Tuning an antibody against a Pseudomonas nucleotidyltransferase family protein

Our target is a nucleotidyltransferase family protein from Pseudomonas, possibly just one domain of it: MNRDRTLNLLEKCKPELGKRFGVVRLALFGSTVRDDARPDSDVDILVAFDGPATSERYFGVQFYLEDLLGSSVDLVTEKALRPELKPFIEAEAMNV

We start from this antibody Fv, numbered sequentially along each chain: VH: EVQLVESGGGLVQPGGSLRLSCAASGFTVSNNAMTWVRQAPGKGLEWVSVIYDSGNIYYADSVKGRFTISRHNSKNTLFLQMNSLRAEDTAVYYCARIRRDGSFDVWGQGTTVTVSS VL: DIQMTQSPSSLSASVGDRVTITCRASQSIGAYLNWYQQKPGKAPKLLIFAADILYTGAPSRFSGSGSGTDFTLTISSLQPEDFATYYCQQAYTASTYTFGQGTKLEIK

Computed backbone of the complex, before any changes:
């Protein structure tokens, strides 16, 4: 899925993810944001919640986005964003 | 269904070589971080090597210079070339997928390597 | 490298018991710690990631806690199928990965 299509879908769904799961940040990164993803690439998504990243919230968001995008999603919380990777991921991330 | 299947294990003499394969289904190897983890008989898990979707490769010190991780995109397969094998390399070898958060969410069933004279 | 030390190395407990397993890192690793369950003759399974997020499909009696250097895996009410070895794993670095030595849990 190309970058612009993916960003559009994420922007449209963010209000619902906020209401249902407490999402306060939603960002695209990785090969999809660089627009060099292969057709079967996972979609890399960075998320933050207004409270604890419970299993219900985490997997609720992941399954919702997989259904919406028709692709596998690698969902990363800000809390789990590893320090060695953080500067590179934050530099390319596109928030919606 | 996401699945990993290892093969290529066997009995080999010290100083010998062996190539392990890990066939993936339900996802694309080259789009993911992929790893090998080994477990000596009766022992714990030991990380061996990782190849990232970027192509960056890292090894545990115990295998540097002897083992080579690689992948073949059209075969959707991860490989571990093991050279200069030693008795302490005897283990079950697992392949696994690593998520961006560093968790190993999908594992194969393992393939057994025995290094013995 | 970051060393991971689990305690205890083994324990026995009865069905219904609350079980606690600890993992200590040789340096602060934030919340970048995962837990795996391995049954005899089987591959490990991811149980908890990011210190405290239960993996999809894992039983709700498992929970994780901790940050920095000290981490805990808790089973609130032990079941017979929980007989296994449990491993912690640091994910702080992307260039190396380290597992704890394992904790073998036996059911009385």
């Amino acid at each position: 899925m190309n970058r612009d299509r993916t960003l559009n879908l994420l922007e449209k769904c963010k209000p619902e993810l906020g209401k249902r799961f407490g999402v306060v940040r939603l960002a695209l990164f990785g090969s999809t944001v660089r627009d060099d993803a292969r057709p079967d690439s996972d979609v890399d998504i960075l998320v933050a919640f207004d409270g604890p990243a419970t299993s219900e919230r985490y997997f609720g968001v992941q399954f919702y986005l997989e259904d919406l995008l028709g692709s596998s999603v690698d969902l990363v919380t800000e809390k789990a964003l590893r320090p060695e990777l953080k500067p590179f991921i934050e530099a390319e991330a596109m928030n919606v | 269904e996401v699945q990993l299947v290892e093969s290529g294990g066997g009995l080999v003499q010290p100083g010998g070589s062996l190539r392990l394969s890990c066939a993936a289904s339900g996802f694309t190897v080259s789009n993911n971080a992929m790893t090998w983890v080994r477990q000596a008989p009766g022992k714990g898990l030991e990380w061996v090597s990782v190849i990232y979707d970027s192509g960056n490769i890292y090894y545990a010190d115990s295998v540097k210079g002897r083992f080579t991780i690689s992948r073949h995109n059209s075969k959707n397969t991860l490989f571990l070339q093991m050279n200069s094998l030693r008795a302490e390399d005897t283990a079950v070898y697992y392949c696994a997928r690593i998520r961006r958060d560093g968790s190993f969410d999908v594992w194969g069933q393992g393939t057994t390597v025995t290094v013995s004279s | 490298d970051i060393q991971m030390t689990q305690s205890p190395s083994s324990l026995s407990a009865s069905v219904g018991d609350r079980v606690t397993i600890t993992c200590r890192a040789s340096q602060s690793i934030g919340a970048y710690l995962n837990w795996y369950q391995q049954k005899p003759g089987k591959a490990p399974k991811l149980l908890i990631f990011a210190a405290d997020i239960l993996y999809t499909g894992a039983p709700s009696r498992f929970s994780g806690s901790g940050s920095g250097t000290d981490f805990t895996l808790t089973i609130s009410s032990l079941q017979p199928e929980d007989f296994a070895t449990y491993y912690c794993q640091q994910a702080y670095t992307a260039s190396t990965y380290t597992f704890g030595q394992g904790t073998k849990l036996e059911i009385k």

The site on the target includes a loop around D40, the acidic strand residues D44 and D74, a helix bearing Y58, F59 and F63, and a stretch from K79 to L85. The heavy chain faces the acids, and the light chain covers most of the rest. All the structures and effects we discuss are computed predictions, judged at the interface, rather than measurements. Each candidate is compared with the parent sequence, the best design so far.

We begin with light-chain T93→S and A94→D, and the candidate is predicted to bind much more weakly. In the parent, these CDR-L3 positions hydrogen-bond through their backbones to target R82 and E84. The candidate has no reliable placement, but an aspartate beside E84 could well be repelled.

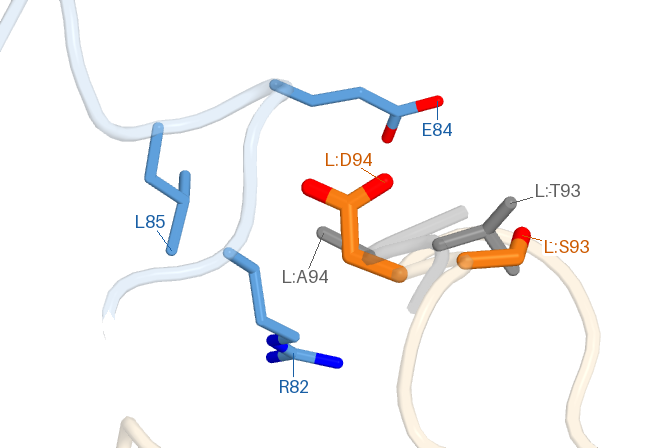
Light-chain T93→S and A94→D near target R82, E84 and L85, with old side chains gray, new ones orange and target residues blue. Each close-up shows one of several predicted models, with close polar atoms joined by dashes; some don't hold up in repeat predictions, and the text doesn't count them.

Heavy-chain S30→D and D101→A with light-chain Y32→R give much weaker predicted binding. The original serine hydrogen-bonds to target R38, the aspartate only grazes the surface, and the tyrosine lies along target K79 to P83. An arginine near K79 and R82 may be unwelcome, though the uncertain complex singles out no mutation.

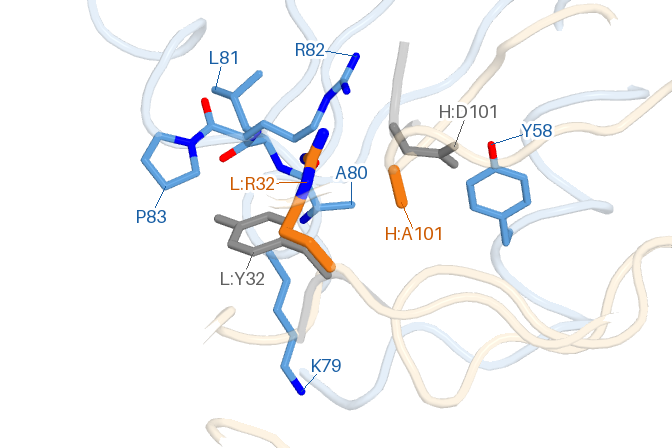
Light-chain Y32→R and heavy-chain D101→A, overlaid on the parent pose, with target Y58 and K79 to P83.

Next come heavy-chain R100→Q and light-chain L54→V and T93→N, predicted to bind more weakly. The glutamine still rests against target F29, D44, D74 and V76, but the salt bridge to D44 and a backbone bond to R82 disappear. Light-chain V54 keeps the backbone bond to target S55, while N93 loses the one to R82. Removing a positive charge between two acids is a plausible cost.

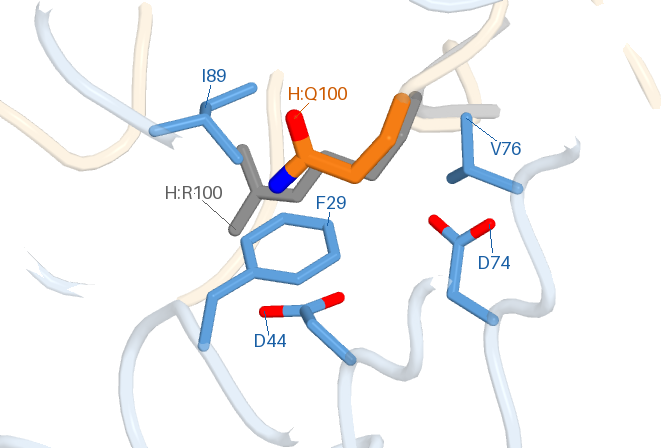
Heavy-chain R100→Q among target F29, D44, D74 and V76.

With light-chain T56→F and A94→Y, predicted binding is essentially unchanged. The phenylalanine extends contact from target F59 to F63, and the tyrosine adds packing against target E84 and L85. The contacts do not explain why this brings no gain, and we keep the parent.

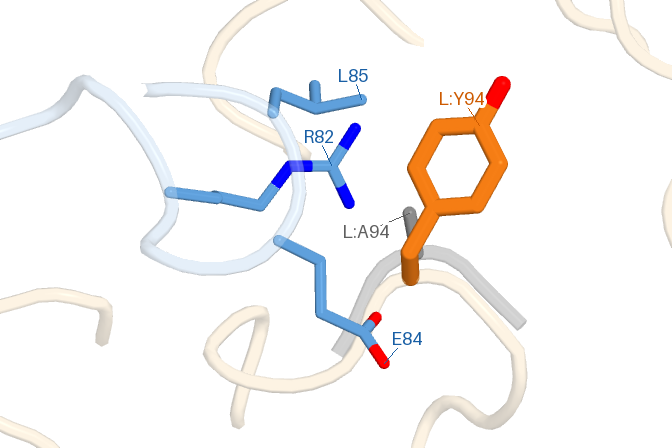
Light-chain A94→Y beside target R82, E84 and L85.

Heavy-chain Y52→R with D101→E is predicted to bind far more weakly. Both original residues only brush the target, each near R82, and the new complex cannot be modelled with confidence. Such faint contacts offer little explanation.

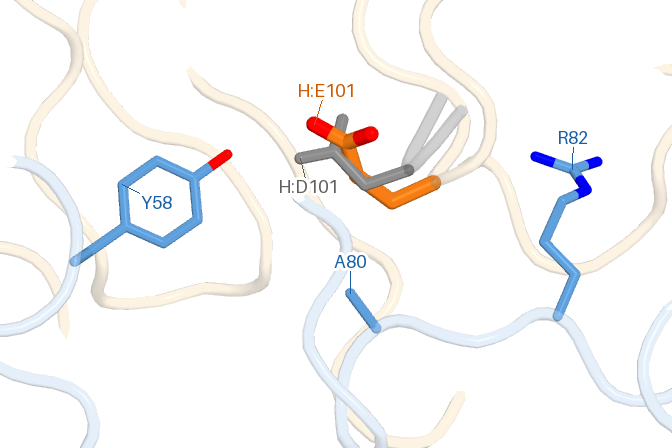
Heavy-chain D101→E near target Y58, A80 and R82.

For heavy-chain N31→Q and R99→N, the prediction is much weaker binding. In the parent, the asparagine hydrogen-bonds to target D40 and S41, while the arginine bonds to target Y58 and Q62 and pairs with D74. No dependable pose emerges, perhaps because a short, neutral residue at heavy-chain 99 cannot replace that charge pair.

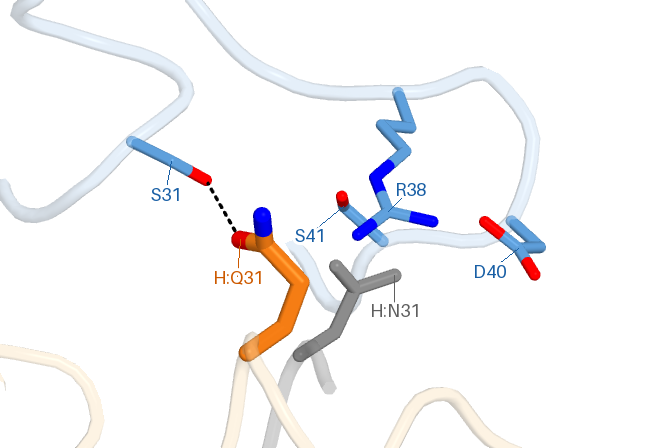
Heavy-chain N31→Q near target R38, D40 and S41.

Now we combine heavy-chain R99→K with light-chain Y32→Q and Y92→W, and the candidate is predicted to bind more tightly. The lysine packs against target D74, giving up the arginine's polar bonds but keeping its charge. The glutamine trades much of the tyrosine's packing for hydrogen bonds to the target backbone at K79 and A80, alongside the existing one at L81. The tryptophan stays against target P83, and aromatic rings often pair well with proline. We cannot divide the credit, and all three mutations enter the parent sequence.

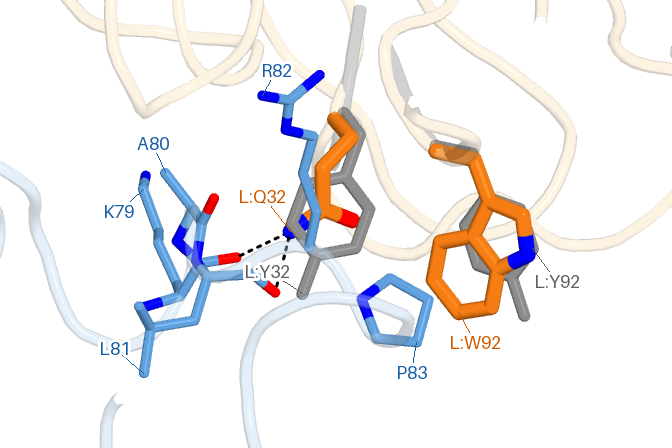
Light-chain Y32→Q and Y92→W along target K79 to P83.

Heavy-chain K99→W, on its own, is predicted to bind much more weakly. The lysine sits against target D74, whereas the tryptophan leaves the antibody without a convincing placement. A bulky, uncharged ring probably suits this acidic spot poorly.

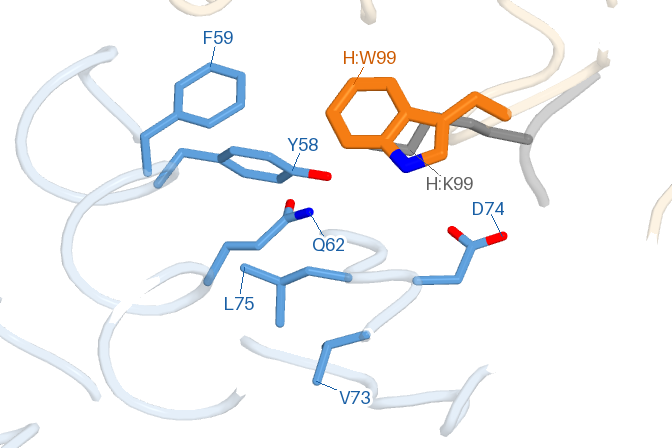
Heavy-chain K99→W, superimposed on the parent pose, near target Y58, Q62 and D74.

Light-chain T56→W gives tighter predicted binding. Threonine reaches only target F59, while tryptophan covers F59 and F63, although light-chain Q32 loses its bond to target A80. The broad ring likely buries more of this hydrophobic patch. Phenylalanine reaches both residues too, without a net gain, but that candidate has a different parent and a second mutation. We carry the tryptophan forward.

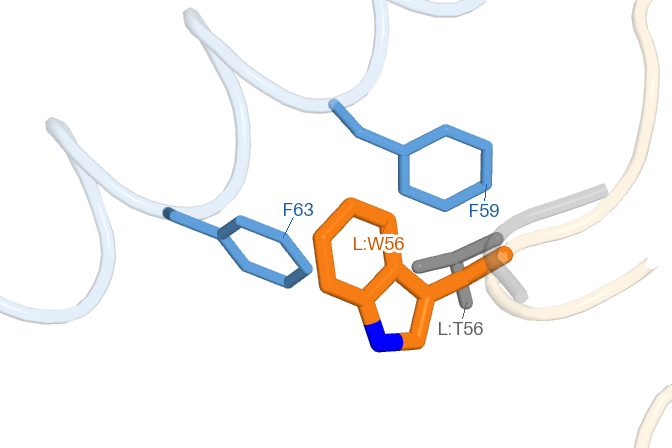
Light-chain T56→W against target F59 and F63.

The pair heavy-chain K99→Y and light-chain L54→H is expected to bind far more weakly. In the current parent, the lysine forms a salt bridge with target D74, and the leucine's backbone bonds to target S55. The new arrangement is unresolved, but the result fits a need for positive charge at heavy-chain 99.

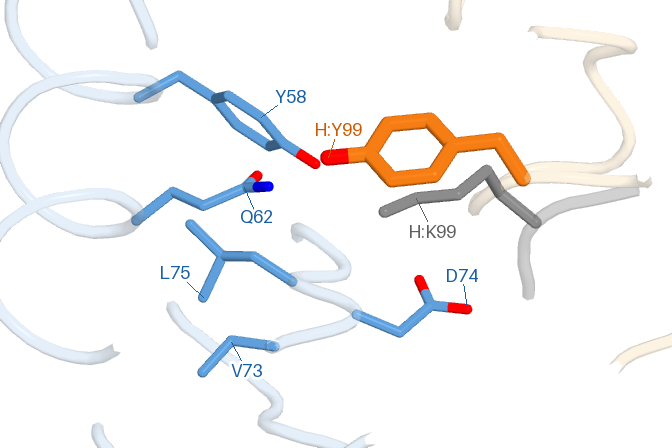
Heavy-chain K99→Y, placed on the parent pose, near target Y58, Q62 and D74.

After the framework mutation light-chain F49→W, predicted binding is much weaker. Phenylalanine contacts both target Y58 and F59, and tryptophan keeps only Y58. Heavy-chain K99 gains a hydrogen bond to Y58 but stops packing against target D74. Light-chain I53 also leaves Y58, and heavy-chain S30 loses target R38. The larger ring seems to disturb a close fit.

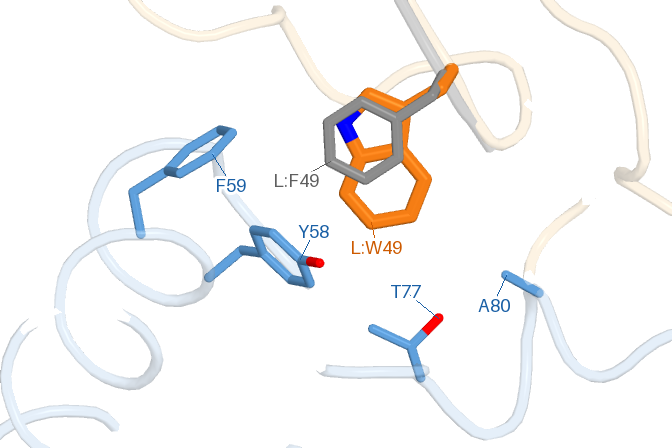
Light-chain F49→W beside target Y58, F59, T77 and A80.

Heavy-chain D101→W is also predicted to bind much more weakly. The aspartate makes only glancing contact with target Y58, A80 and R82, and the candidate's pose is unreliable. There may be too little room for tryptophan, or the aspartate may help shape CDR-H3.

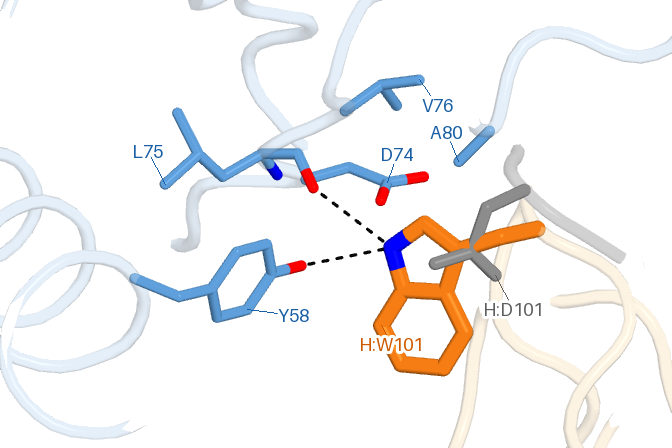
Heavy-chain D101→W near target Y58, D74, V76 and A80.

Light-chain W56→V with S95→R yields weaker predicted binding. Valine keeps target F59 but loses F63. The arginine, like the serine, scarcely meets target E84, although light-chain T93 gains a hydrogen bond there. Reduced cover of the aromatic patch is the likeliest explanation.

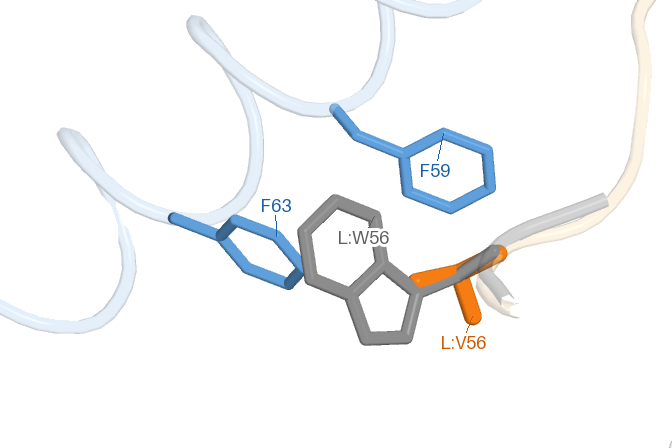
Light-chain W56→V beside target F59 and F63.

When light-chain I53→D and W56→V come together, the candidate is predicted to bind far more weakly. The aspartate gains a salt bridge with target K79 but abandons the isoleucine's packing against target A53 and Y58. Valine touches both target F59 and F63 this time, presumably over less area than tryptophan. One new charge pair apparently cannot repay the lost hydrophobic contact.

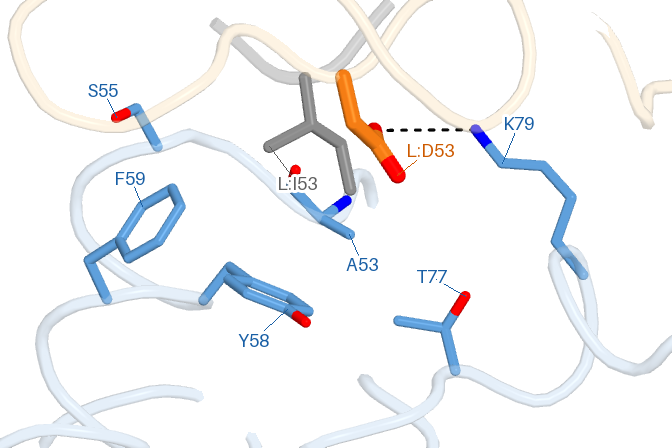
Light-chain I53→D among target A53, Y58 and K79.

Heavy-chain T28→A and G102→V with light-chain F49→V lead to much weaker predicted binding. Alanine lacks the hydroxyl that bonds to target D40, valine adds bulk where glycine skims target R82, and the ring against target Y58 and F59 is gone. With no trustworthy complex, any of these could be responsible.

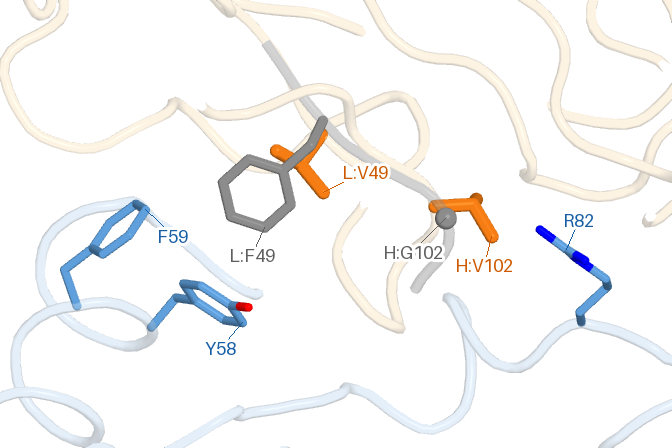
Light-chain F49→V and heavy-chain G102→V with target Y58, F59 and R82.

Light-chain Q32→N with A94→I is predicted to bind more tightly. The shorter amide bonds to the target backbone at A80 instead of K79 and L81. Isoleucine keeps the backbone bond to target E84 and adds packing against R82, E84 and L85. That packing may help, though tyrosine makes some of the same contacts in a candidate with no net gain, and neither mutation is tested alone. Both join the parent sequence.

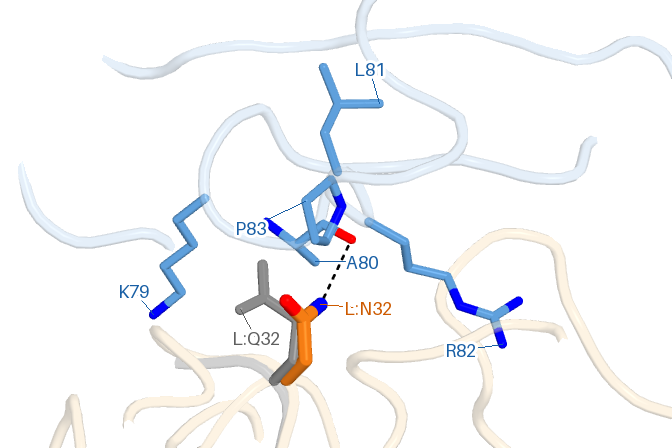
Light-chain Q32→N alongside target K79 to P83.

Heavy-chain D101→G with light-chain A50→D and I53→V is predicted to bind more weakly. The glycine remains marginal to the interface. The new aspartate packs against target A80, but the alanine's backbone bond to K79 is lost, and valine holds target Y58 while missing A53. These small losses may add up, and the parent stays.

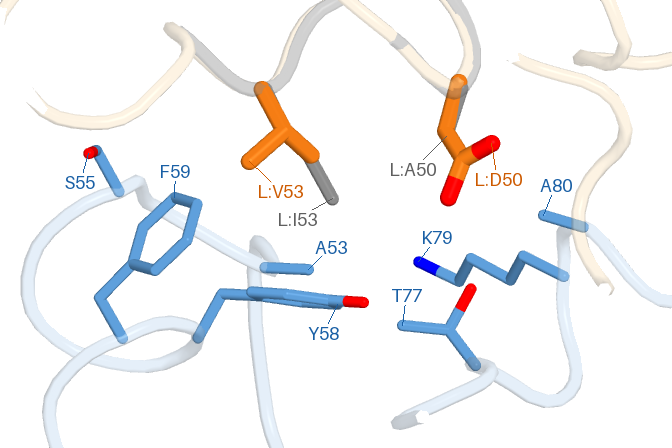
Light-chain I53→V and A50→D near target A53, Y58, K79 and A80.

Our best design therefore carries heavy-chain R99→K and light-chain Y32→N, T56→W, Y92→W and A94→I. Its interface is modelled with confidence, and it is predicted to bind much more tightly than the starting antibody.

Its sequence is: VH: EVQLVESGGGLVQPGGSLRLSCAASGFTVSNNAMTWVRQAPGKGLEWVSVIYDSGNIYYADSVKGRFTISRHNSKNTLFLQMNSLRAEDTAVYYCARIKRDGSFDVWGQGTTVTVSS VL: DIQMTQSPSSLSASVGDRVTITCRASQSIGANLNWYQQKPGKAPKLLIFAADILYWGAPSRFSGSGSGTDFTLTISSLQPEDFATYYCQQAWTISTYTFGQGTKLEIK

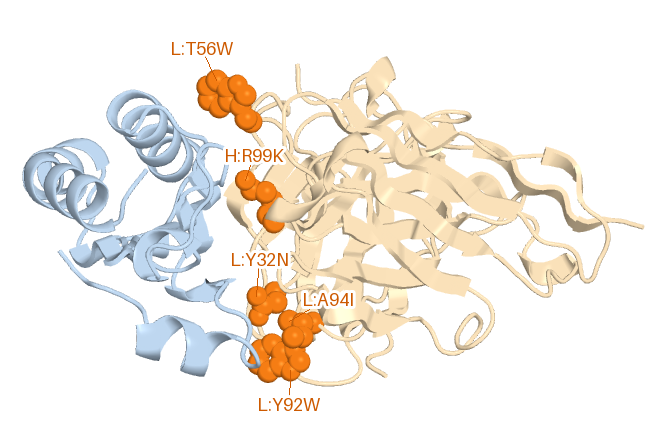
The final complex, with the target pale blue, the antibody pale orange and side chains that differ from the start as orange spheres.

So what does this target want? At its acids, the predictions favor positive charge, with heavy-chain K99 facing D74 and R100 facing D44, supported by hydrogen bonds from heavy-chain T28 and N31 to D40. On its aromatic helix, they favor hydrophobic side chains of the proper size: light-chain F49 and I53 against Y58, and Y55 and W56 against F59, with the tryptophan extending to F63. Along target K79 to L85, the preferred combination is a small amide at light-chain 32 for the exposed backbone, tryptophan at 92 over P83, and isoleucine at 94 against R82, E84 and L85.

The predictions argue most directly against tryptophan at heavy-chain 99, heavy-chain 101 or light-chain 49. With less certainty, since the mutations come in groups, they discourage neutralizing heavy-chain 99 or 100, shrinking light-chain 49, 53 or 56, and putting an acid at light-chain 50, 53 or 94.